# Side-chain swaps at the interface of a minibinder with FliW

A protein surface built largely from aliphatic side chains, proline and phenylalanine offers few polar groups with which to orient a partner. A binder must cover it with nonpolar groups of complementary shape and find hydrogen bonds where it can, often to exposed backbone. This was the problem posed by a site on the flagellar assembly factor FliW from Nocardioidaceae.

Target sequence: MDIPVIELAHPMPGFPADERFALVRLDDTGVLHGFRSLDSDDLQFVVVPPAPFYPDYAPEIADDVADELGISSDSADDVLVLLVVRAGATLADTTVNLRAPLVVNPATRRASQVILDDVALPLAAPLVA

Starting minibinder, 81 residues: SELRIIKVREEMSREEAEDVIREVKENGIEGVALEPRKDENGKDVLDIDITYDEDNPLAGERALNLVVFAIFMVRWQHRNQ

The two are predicted to dock like this:
């Protein structure tokens, strides 16, 4: 799914000036996506869906976050939860952030990287488990 | 249940293809066959076959995502040398 303009409710940590992003395809098969800044020319986060890698991952989104993103009970099924990838030198060294997913509401085109309360969720979980 | 096959061809150098094959093999990614070839114009390509059980489509999705990410990572590394 490509989304041309997404407004962050809160800046991503370390990138306070980047408020507008696009969700774009990175490959011809359309499986790999980038969350690409529209405010900085060189800023992009590679994101992946959780289900192929961590099929039991089912984070709870706090009510105040849901309100900020415009998530209602009617729209909850359309919300994207994406894992931010930290590429290593190899696949074996590559991790995903299970503790702080990117949550995107396509209906409102709003997003936030959400820090989850469950301290058991690792910030650097292996992509290849 | 039936086996399904996803077939992908990617243009890449032989060196890039060897790096992708190494990544896939070293991580034990199931259902993936990778063959370096030349296309009809003599260009280096990598042929990718992903086989998965139709009753377990997440396995196919996982393999496809991992191979595509490996290609992206290898291309990025070669571009930034």
């Amino acid at each position: 799914m490509d989304i041309p303009v997404i407004e962050l409710a809160h800046p991503m940590p370390g990138f306070p000036a980047d408020e507008r992003f696009a969700l774009v395809r990175l490959d011809d098969t359309g499986v790999l996506h980038g969350f690409r800044s529209l405010d900085s020319d060189d800023l992009q986060f590679v994101v992946v869906p959780p289900a192929p890698f961590y099929p039991d991952y089912a984070p709870e989104i706090a009510d105040d976050v849901a309100d900020e993103l415009g998530i209602s009970s009617d729209s909850a099924d359309d919300v994207l939860v994406l894992l931010v990838v930290r590429a290593g030198a190899t696949l074996a060294d590559t991790t995903v952030n299970l503790r702080a997913p990117l949550v995107v509401n396509p209906a409102t085109r709003r997003a936030s990287q959400v820090i989850l309360d469950d301290v058991a969720l690792p910030l650097a979980a292996p992509l290849v488990a | 249940s039936e086996l399904r096959i996803i077939k992908v061809r990617e243009e890449m150098s032989r060196e890039e293809a060897e790096d992708v094959i190494r990544e896939v093999k070293e991580n034990g990614i199931e259902g993936v066959a990778l063959e370096p070839r030349k296309d009809e114009n003599g260009k280096d390509v990598l042929d990718i076959d992903i086989t998965y059980d139709e009753d377990n489509p997440l396995a196919g999705e996982r393999a496809l995502n991992l191979v595509v990410f490996a290609i992206f990572m290898v291309r990025w590394q070669h571009r930034n040398q």

All structures and changes in binding described here were predicted by computation, and none was measured.

The binder laid its second helix across the site, while its first helix reached target Thr90, Leu91 and Val128. Each mutant carried one swap in the binder and was compared with the parent, meaning the best design up to that point.

## The patches around target Leu91 and Phe53

The A70N swap altered a helix 2 alanine that rested against target Leu91. The mutant was predicted to bind much more weakly, and no reliable bound arrangement emerged. Asparagine is larger and more polar than alanine, and its amide probably found neither room nor a hydrogen-bond partner beside the leucine.

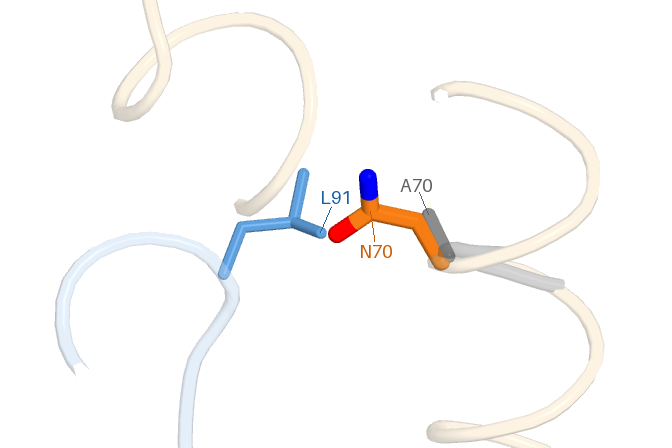
The A70N mutant overlaid on the parent's pose near target Leu91, with the old side chain in gray, the new one in orange and the target in blue. Each close-up shows one of several predicted models, with close polar atoms joined by dashes; the text goes by what most predictions agree on, which may be fewer bonds.

Binder Met73, one turn along, touched target Thr90 and Leu91 and was exchanged in M73Y. Predicted binding was greatly reduced, and the binder could not be placed with confidence. A flexible methionine can mold itself to an uneven surface in a way that a rigid ring presumably could not.

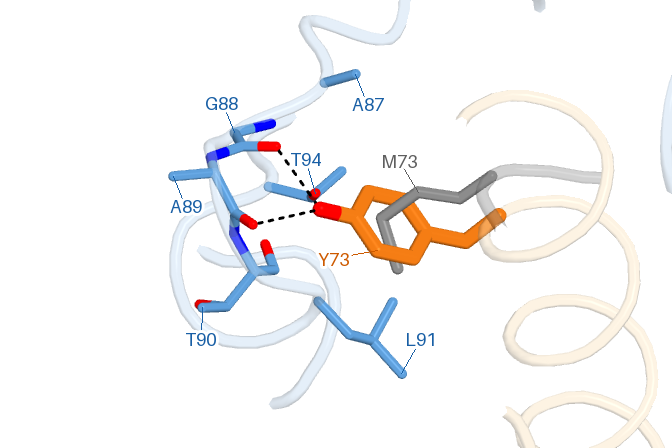
M73Y beside the target segment from Ala87 to Leu91, together with Thr94.

In L66M, methionine replaced a leucine lying against target Phe53, Leu127 and Val128. The swap was predicted to be severely damaging and left the geometry of the complex uncertain. Both residues are nonpolar, which suggested that the branched shape of leucine mattered.

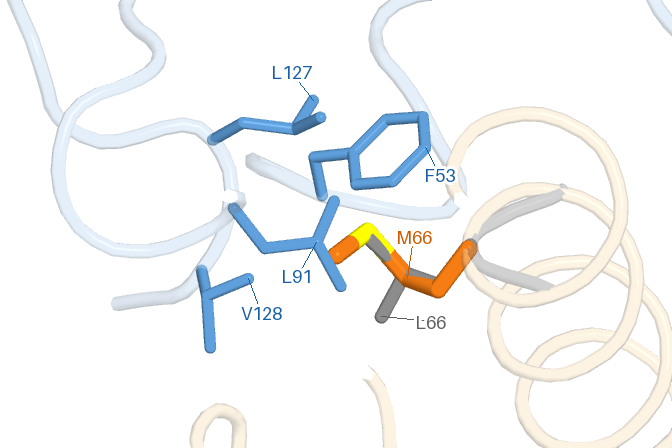
L66M overlaid on the parent's pose, with target Phe53, Leu91, Leu127 and Val128.

The I29F swap enlarged a binder loop residue that only grazed target Leu91. This mutant was predicted to bind far more weakly and gave no dependable model of the complex. The ring may have crowded the interface or disturbed the binder's own packing.

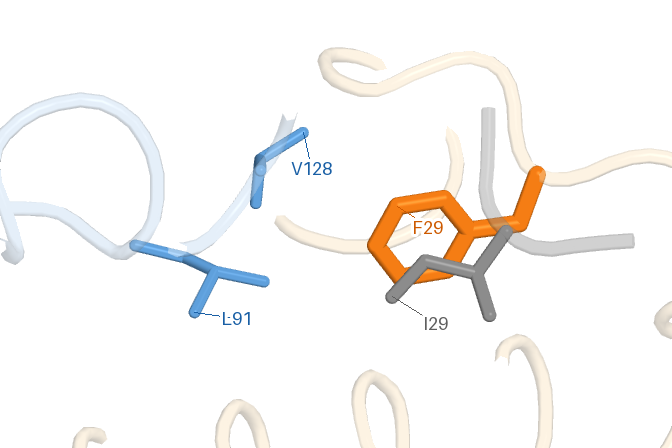
I29F with target Leu91 and Val128.

## The rim and the target's strands

Binder Leu58 in helix 2 covered target Ala51 and Pro52, and L58I replaced it with its isomer. Predicted binding was improved, and the mutant became the parent. Ile58 touched the same two residues, while binder Arg62 lost contact with target Phe53. Branching nearer the backbone may have fitted this loop better, although the contacts alone did not explain the gain.

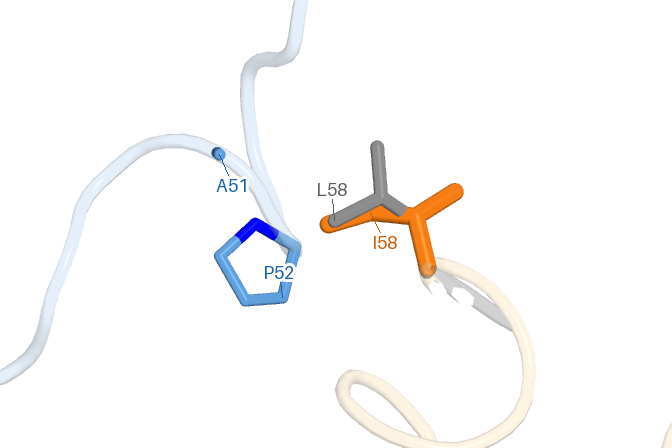
L58I next to target Ala51 and Pro52.

In helix 1, E23Y removed a glutamate that lay against target Thr90 and hydrogen-bonded to the backbone of Leu91. The swap was predicted to be highly damaging, with no trustworthy placement of the binder. A bulky phenol probably could not reproduce the carboxylate's approach to the backbone.

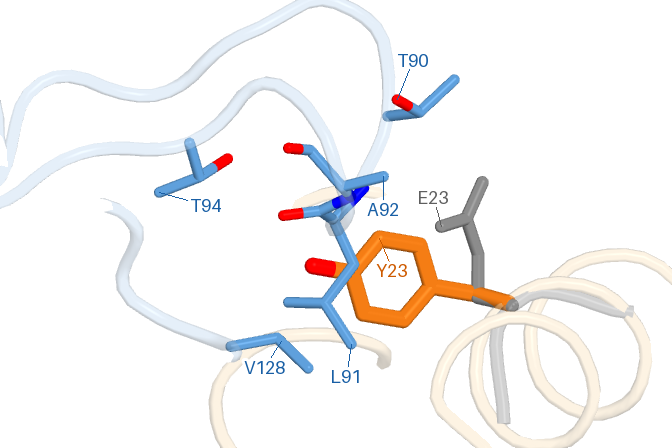
E23Y overlaid on the parent's pose, near target Thr90, Leu91 and Ala92.

The F72Y swap added a hydroxyl to a ring seated on target Leu26, Leu32 and Val46. The mutant was predicted to bind more tightly and was carried forward. Tyr72 kept those contacts and formed a hydrogen bond to Gln44 on a target strand, although binder Met73 lost touch with target Leu91. The likely benefit was a polar interaction gained without giving up the ring's packing.

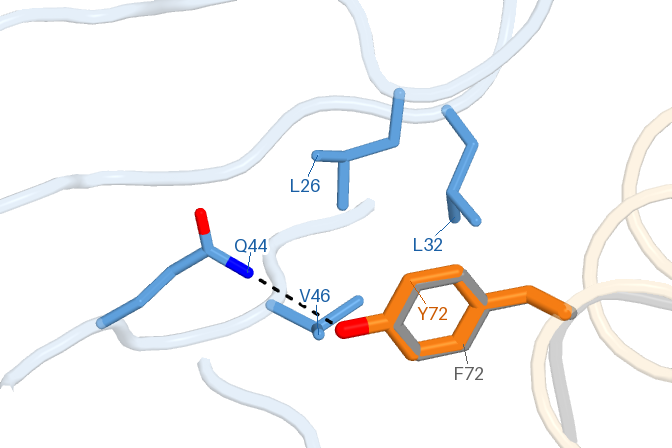
F72Y among target Leu26, Leu32, Gln44 and Val46.

Binder Glu61, which leaned on target Pro52, was truncated in E61A. Predicted binding was sharply reduced. Ala61 still reached the proline, but binder Ile58 no longer met target Ala51. The glutamate's charge or polarity may have helped to position this end of the helix.

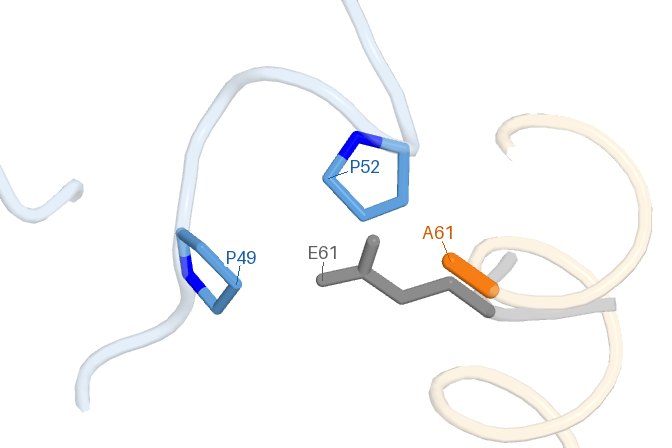
E61A with target Pro49 and Pro52.

At the other end of helix 2, Q77R replaced a glutamine that hydrogen-bonded to the backbone of target Ala89. The mutant was predicted to bind much more weakly. Arg77 preserved the bond, and binder Met73 regained target Leu91, so the contacts did not account for the loss. One possibility was the cost of holding a long, charged side chain against an uncharged loop.

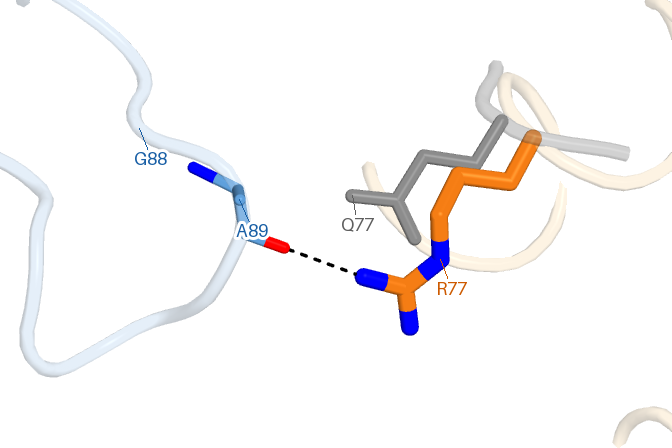
Q77R beside target Gly88 and Ala89.

## The target's C-terminal tail and the Leu91 region

The L66Y swap put an aromatic residue in place of the leucine that, in this parent, contacted target Phe53 and Leu127. It was predicted to be very damaging, and the binding mode was left unresolved. Together with L66M, this pointed to a space suited to leucine and unreceptive to longer side chains.

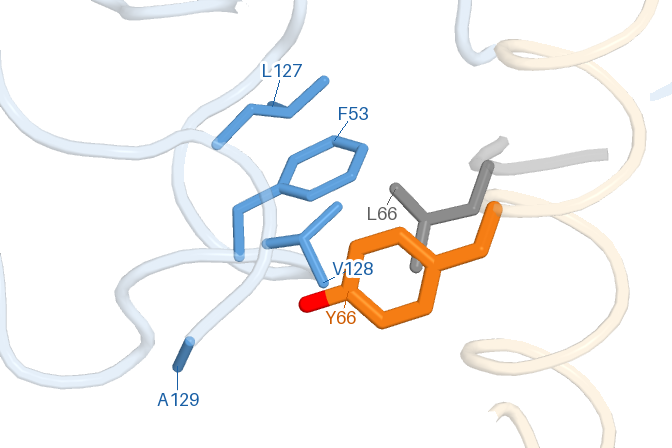
L66Y with target Phe53, Leu127, Val128 and Ala129.

In E23D, the acidic side chain touching target Thr90 and Leu91 and bonding to the Leu91 backbone was shortened by one methylene. Predicted binding was strongly reduced. Asp23 nevertheless made the same contacts, hydrogen bond included, leaving no evident structural cause.

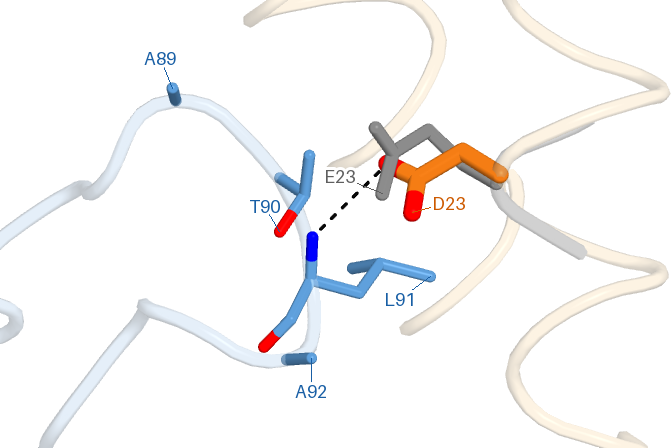
E23D alongside target Ala89, Thr90, Leu91 and Ala92.

Binder Asn27, also in helix 1, sat against target Leu91 and Val128 before the N27H swap. The mutant was predicted to bind far more weakly. His27 kept both neighbors, reached target Ala92 and hydrogen-bonded to its backbone. However, binder Glu23 and Ala70 lost their packing against target Leu91, and binder Val68 parted from target Val31. The new bond seemed to come at the expense of the wider fit.

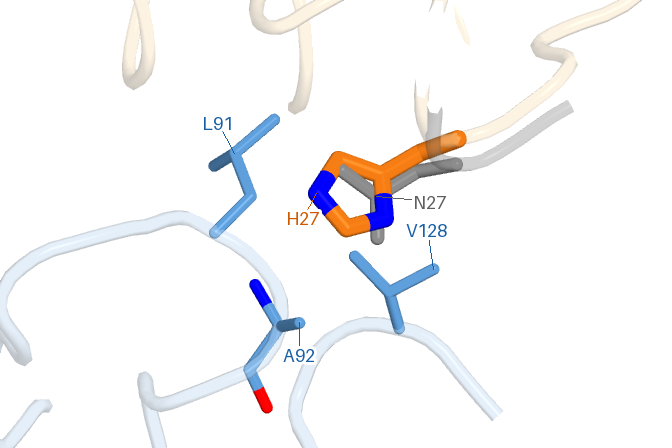
N27H with target Leu91, Ala92 and Val128.

## The middle of helix 2 and its flanks

The N65I swap exchanged an amide lying on target Val31 and Phe53 for a branched hydrocarbon. It was predicted to be advantageous and joined L58I and F72Y in the parent. Ile65 added target Pro49 to its neighbors, while binder Leu66 and Met73 recovered target Val128 and Leu91, respectively. A close approach of like charges, binder Glu10 and target Asp28, also disappeared. Matching a nonpolar patch with a nonpolar residue probably seated the whole helix better.

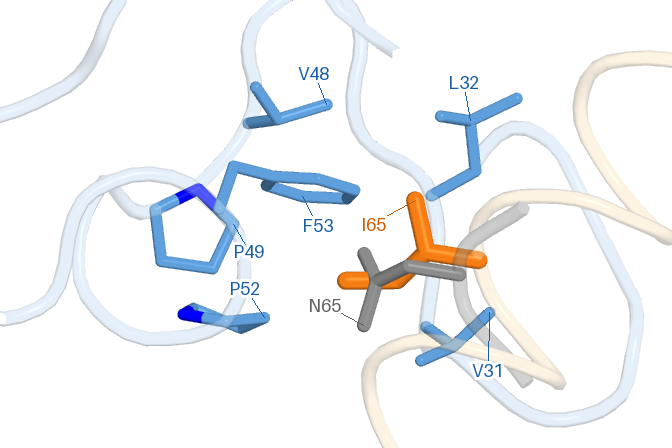
N65I amid target Val31, Pro49, Phe53 and nearby residues.

That isoleucine, in contact with target Val31, Pro49 and Phe53, became serine in I65S. Predicted binding was reduced. Ser65 retained only Phe53, and a new contact between binder Leu64 and target Thr29 apparently did not compensate. A small polar residue likely left the patch poorly covered.

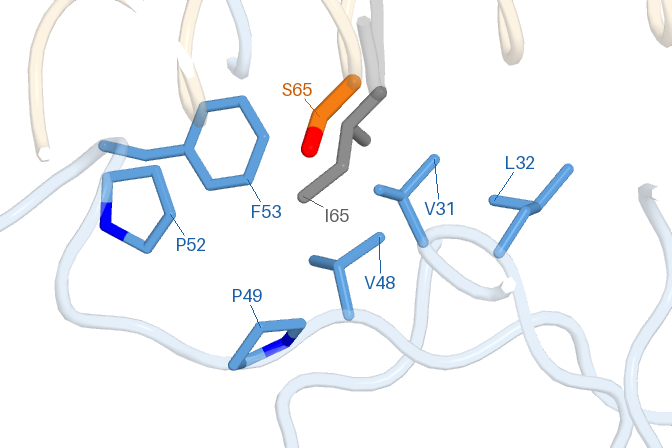
I65S facing target Val31, Pro49 and Phe53.

The E23D swap was then made in the Ile65 parent, where Glu23 still touched target Thr90 and Leu91 and bonded to the latter's backbone. This time predicted binding was essentially unchanged, and the parent kept glutamate. Asp23 preserved the interactions, and binder Asn27 gained target Ala92. The two backgrounds differed only at position 65, so better packing there may have made the shorter acid easier to accommodate.

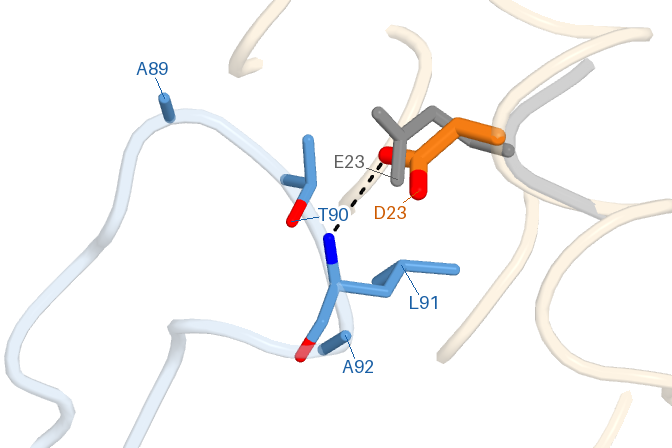
E23D in the Ile65 background, with target Ala89 through Ala92.

Binder Phe69 spanned target Leu32, Val46, Val85, Ala87, Leu91 and Thr94, and F69L made it smaller. The swap was predicted to be tolerated, with little net change, and was not retained. Leu69 reached only Leu32 and Leu91. Binder Glu23 lost its packing against target Leu91, whereas binder Met73 picked up target Ala87 and perhaps partly made up for the missing ring. A residue with many neighbors was thus not necessarily indispensable.

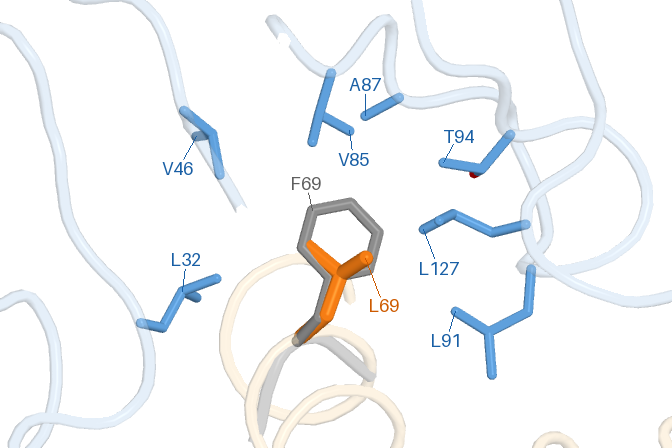
F69L surrounded by target Leu32, Val46, Val85, Ala87, Leu91, Thr94 and Leu127.

In V68H, histidine replaced a valine adjoining target Asp27, Val31 and Leu32. Predicted binding stayed about the same, and the parent stood. His68 kept Asp27 and Val31 but lost Leu32, while binder Asn27 traded target Val128 for Leu91. This partly polar edge of the site could plausibly accept either kind of side chain.

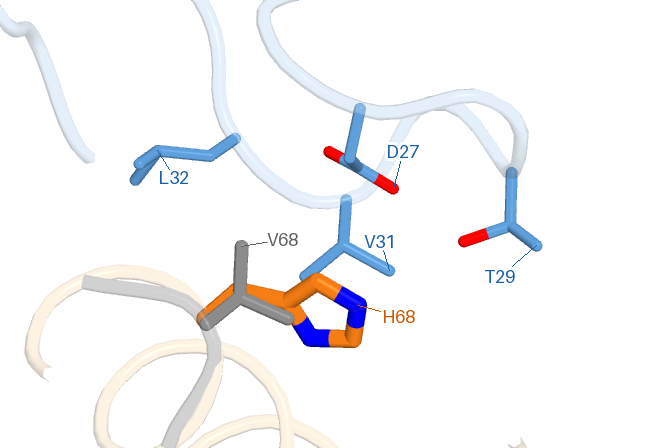
V68H near target Asp27, Thr29, Val31 and Leu32.

The E61D swap shortened the glutamate resting on target Pro52 while conserving its charge. Predicted binding was effectively unchanged, and the swap was not adopted. Asp61 made only glancing contact with the proline. Since alanine had kept that contact and fared much worse, the acidic group may have mattered more than the packing, although the two mutants had different parents.

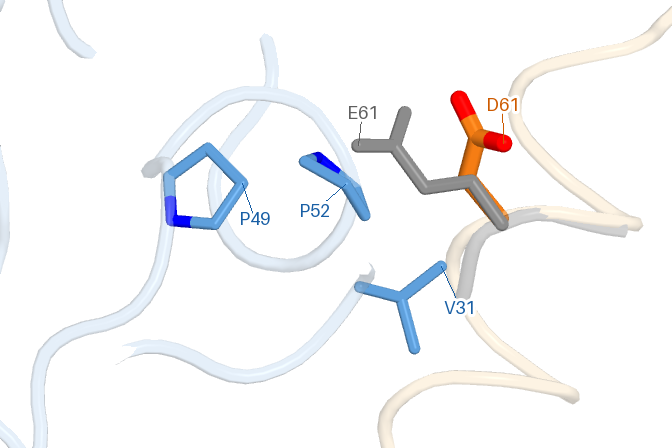
E61D with target Val31, Pro49 and Pro52.

In I65F, a ring took the place of the isoleucine covering target Val31, Pro49 and Phe53. The mutant was predicted to bind more weakly. Phe65 kept Val31 and Phe53 and extended to target Leu32, Val48 and Leu127, but gave up Pro49; binder Asn27 also gained target Leu91. Shape appeared to count for more than reach, as isoleucine alone among the residues tried here packed against Pro49.

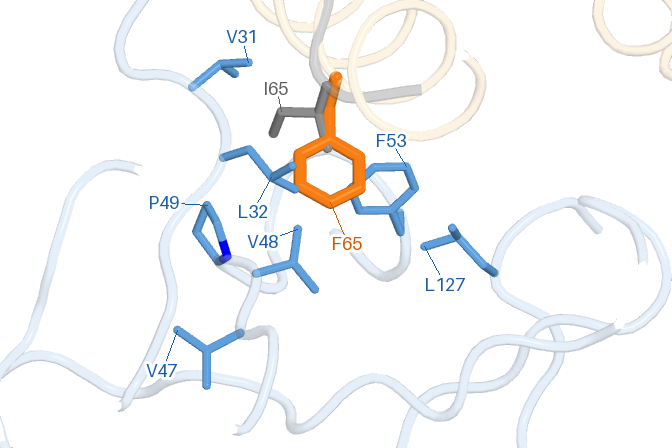
I65F among target Val31, Leu32, Val48, Pro49, Phe53 and Leu127.

## The interface as a whole

The best design carried L58I, N65I and F72Y. Its interface was modelled with confidence, and it was predicted to bind much more tightly than the starting minibinder.

Final sequence: SELRIIKVREEMSREEAEDVIREVKENGIEGVALEPRKDENGKDVLDIDITYDEDNPIAGERALILVVFAIYMVRWQHRNQ

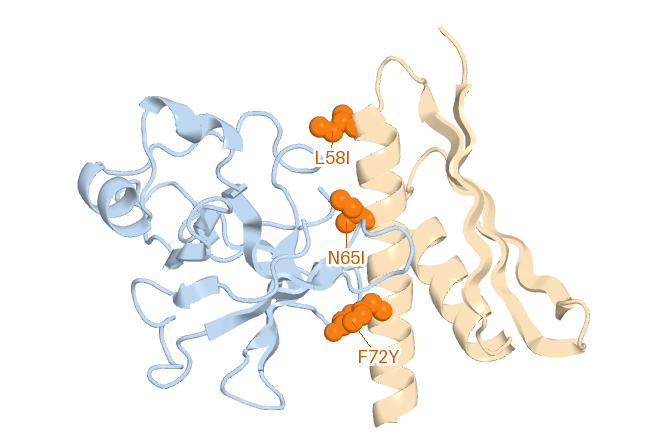
The final complex, with FliW in pale blue, the binder in pale orange and the side chains that differ from the start as orange spheres.

The predictions favored a binder whose second helix presented a closely fitted nonpolar face: Ile58 on target Ala51 and Pro52, Ile65 on target Val31, Pro49 and Phe53, Leu66 between target Phe53 and the tail, and small Ala70 and flexible Met73 against target Leu91. Binder position 69 accepted phenylalanine or leucine, and position 68 valine or histidine.

Around this face, they favored hydrogen bonds from binder Tyr72 to target Gln44, from binder Gln77 to the target backbone at Ala89, and from binder Glu23 to that at Leu91. Aspartate served at position 23 only in the Ile65 background, while position 61 accepted either acid.

The changes to avoid, by prediction, were bulkier residues at binder positions 23, 27, 29, 70 and 73, methionine or tyrosine at 66, alanine at 61, arginine at 77, and a small polar or aromatic residue at 65. Added contacts were favored when they left the surrounding fit largely intact.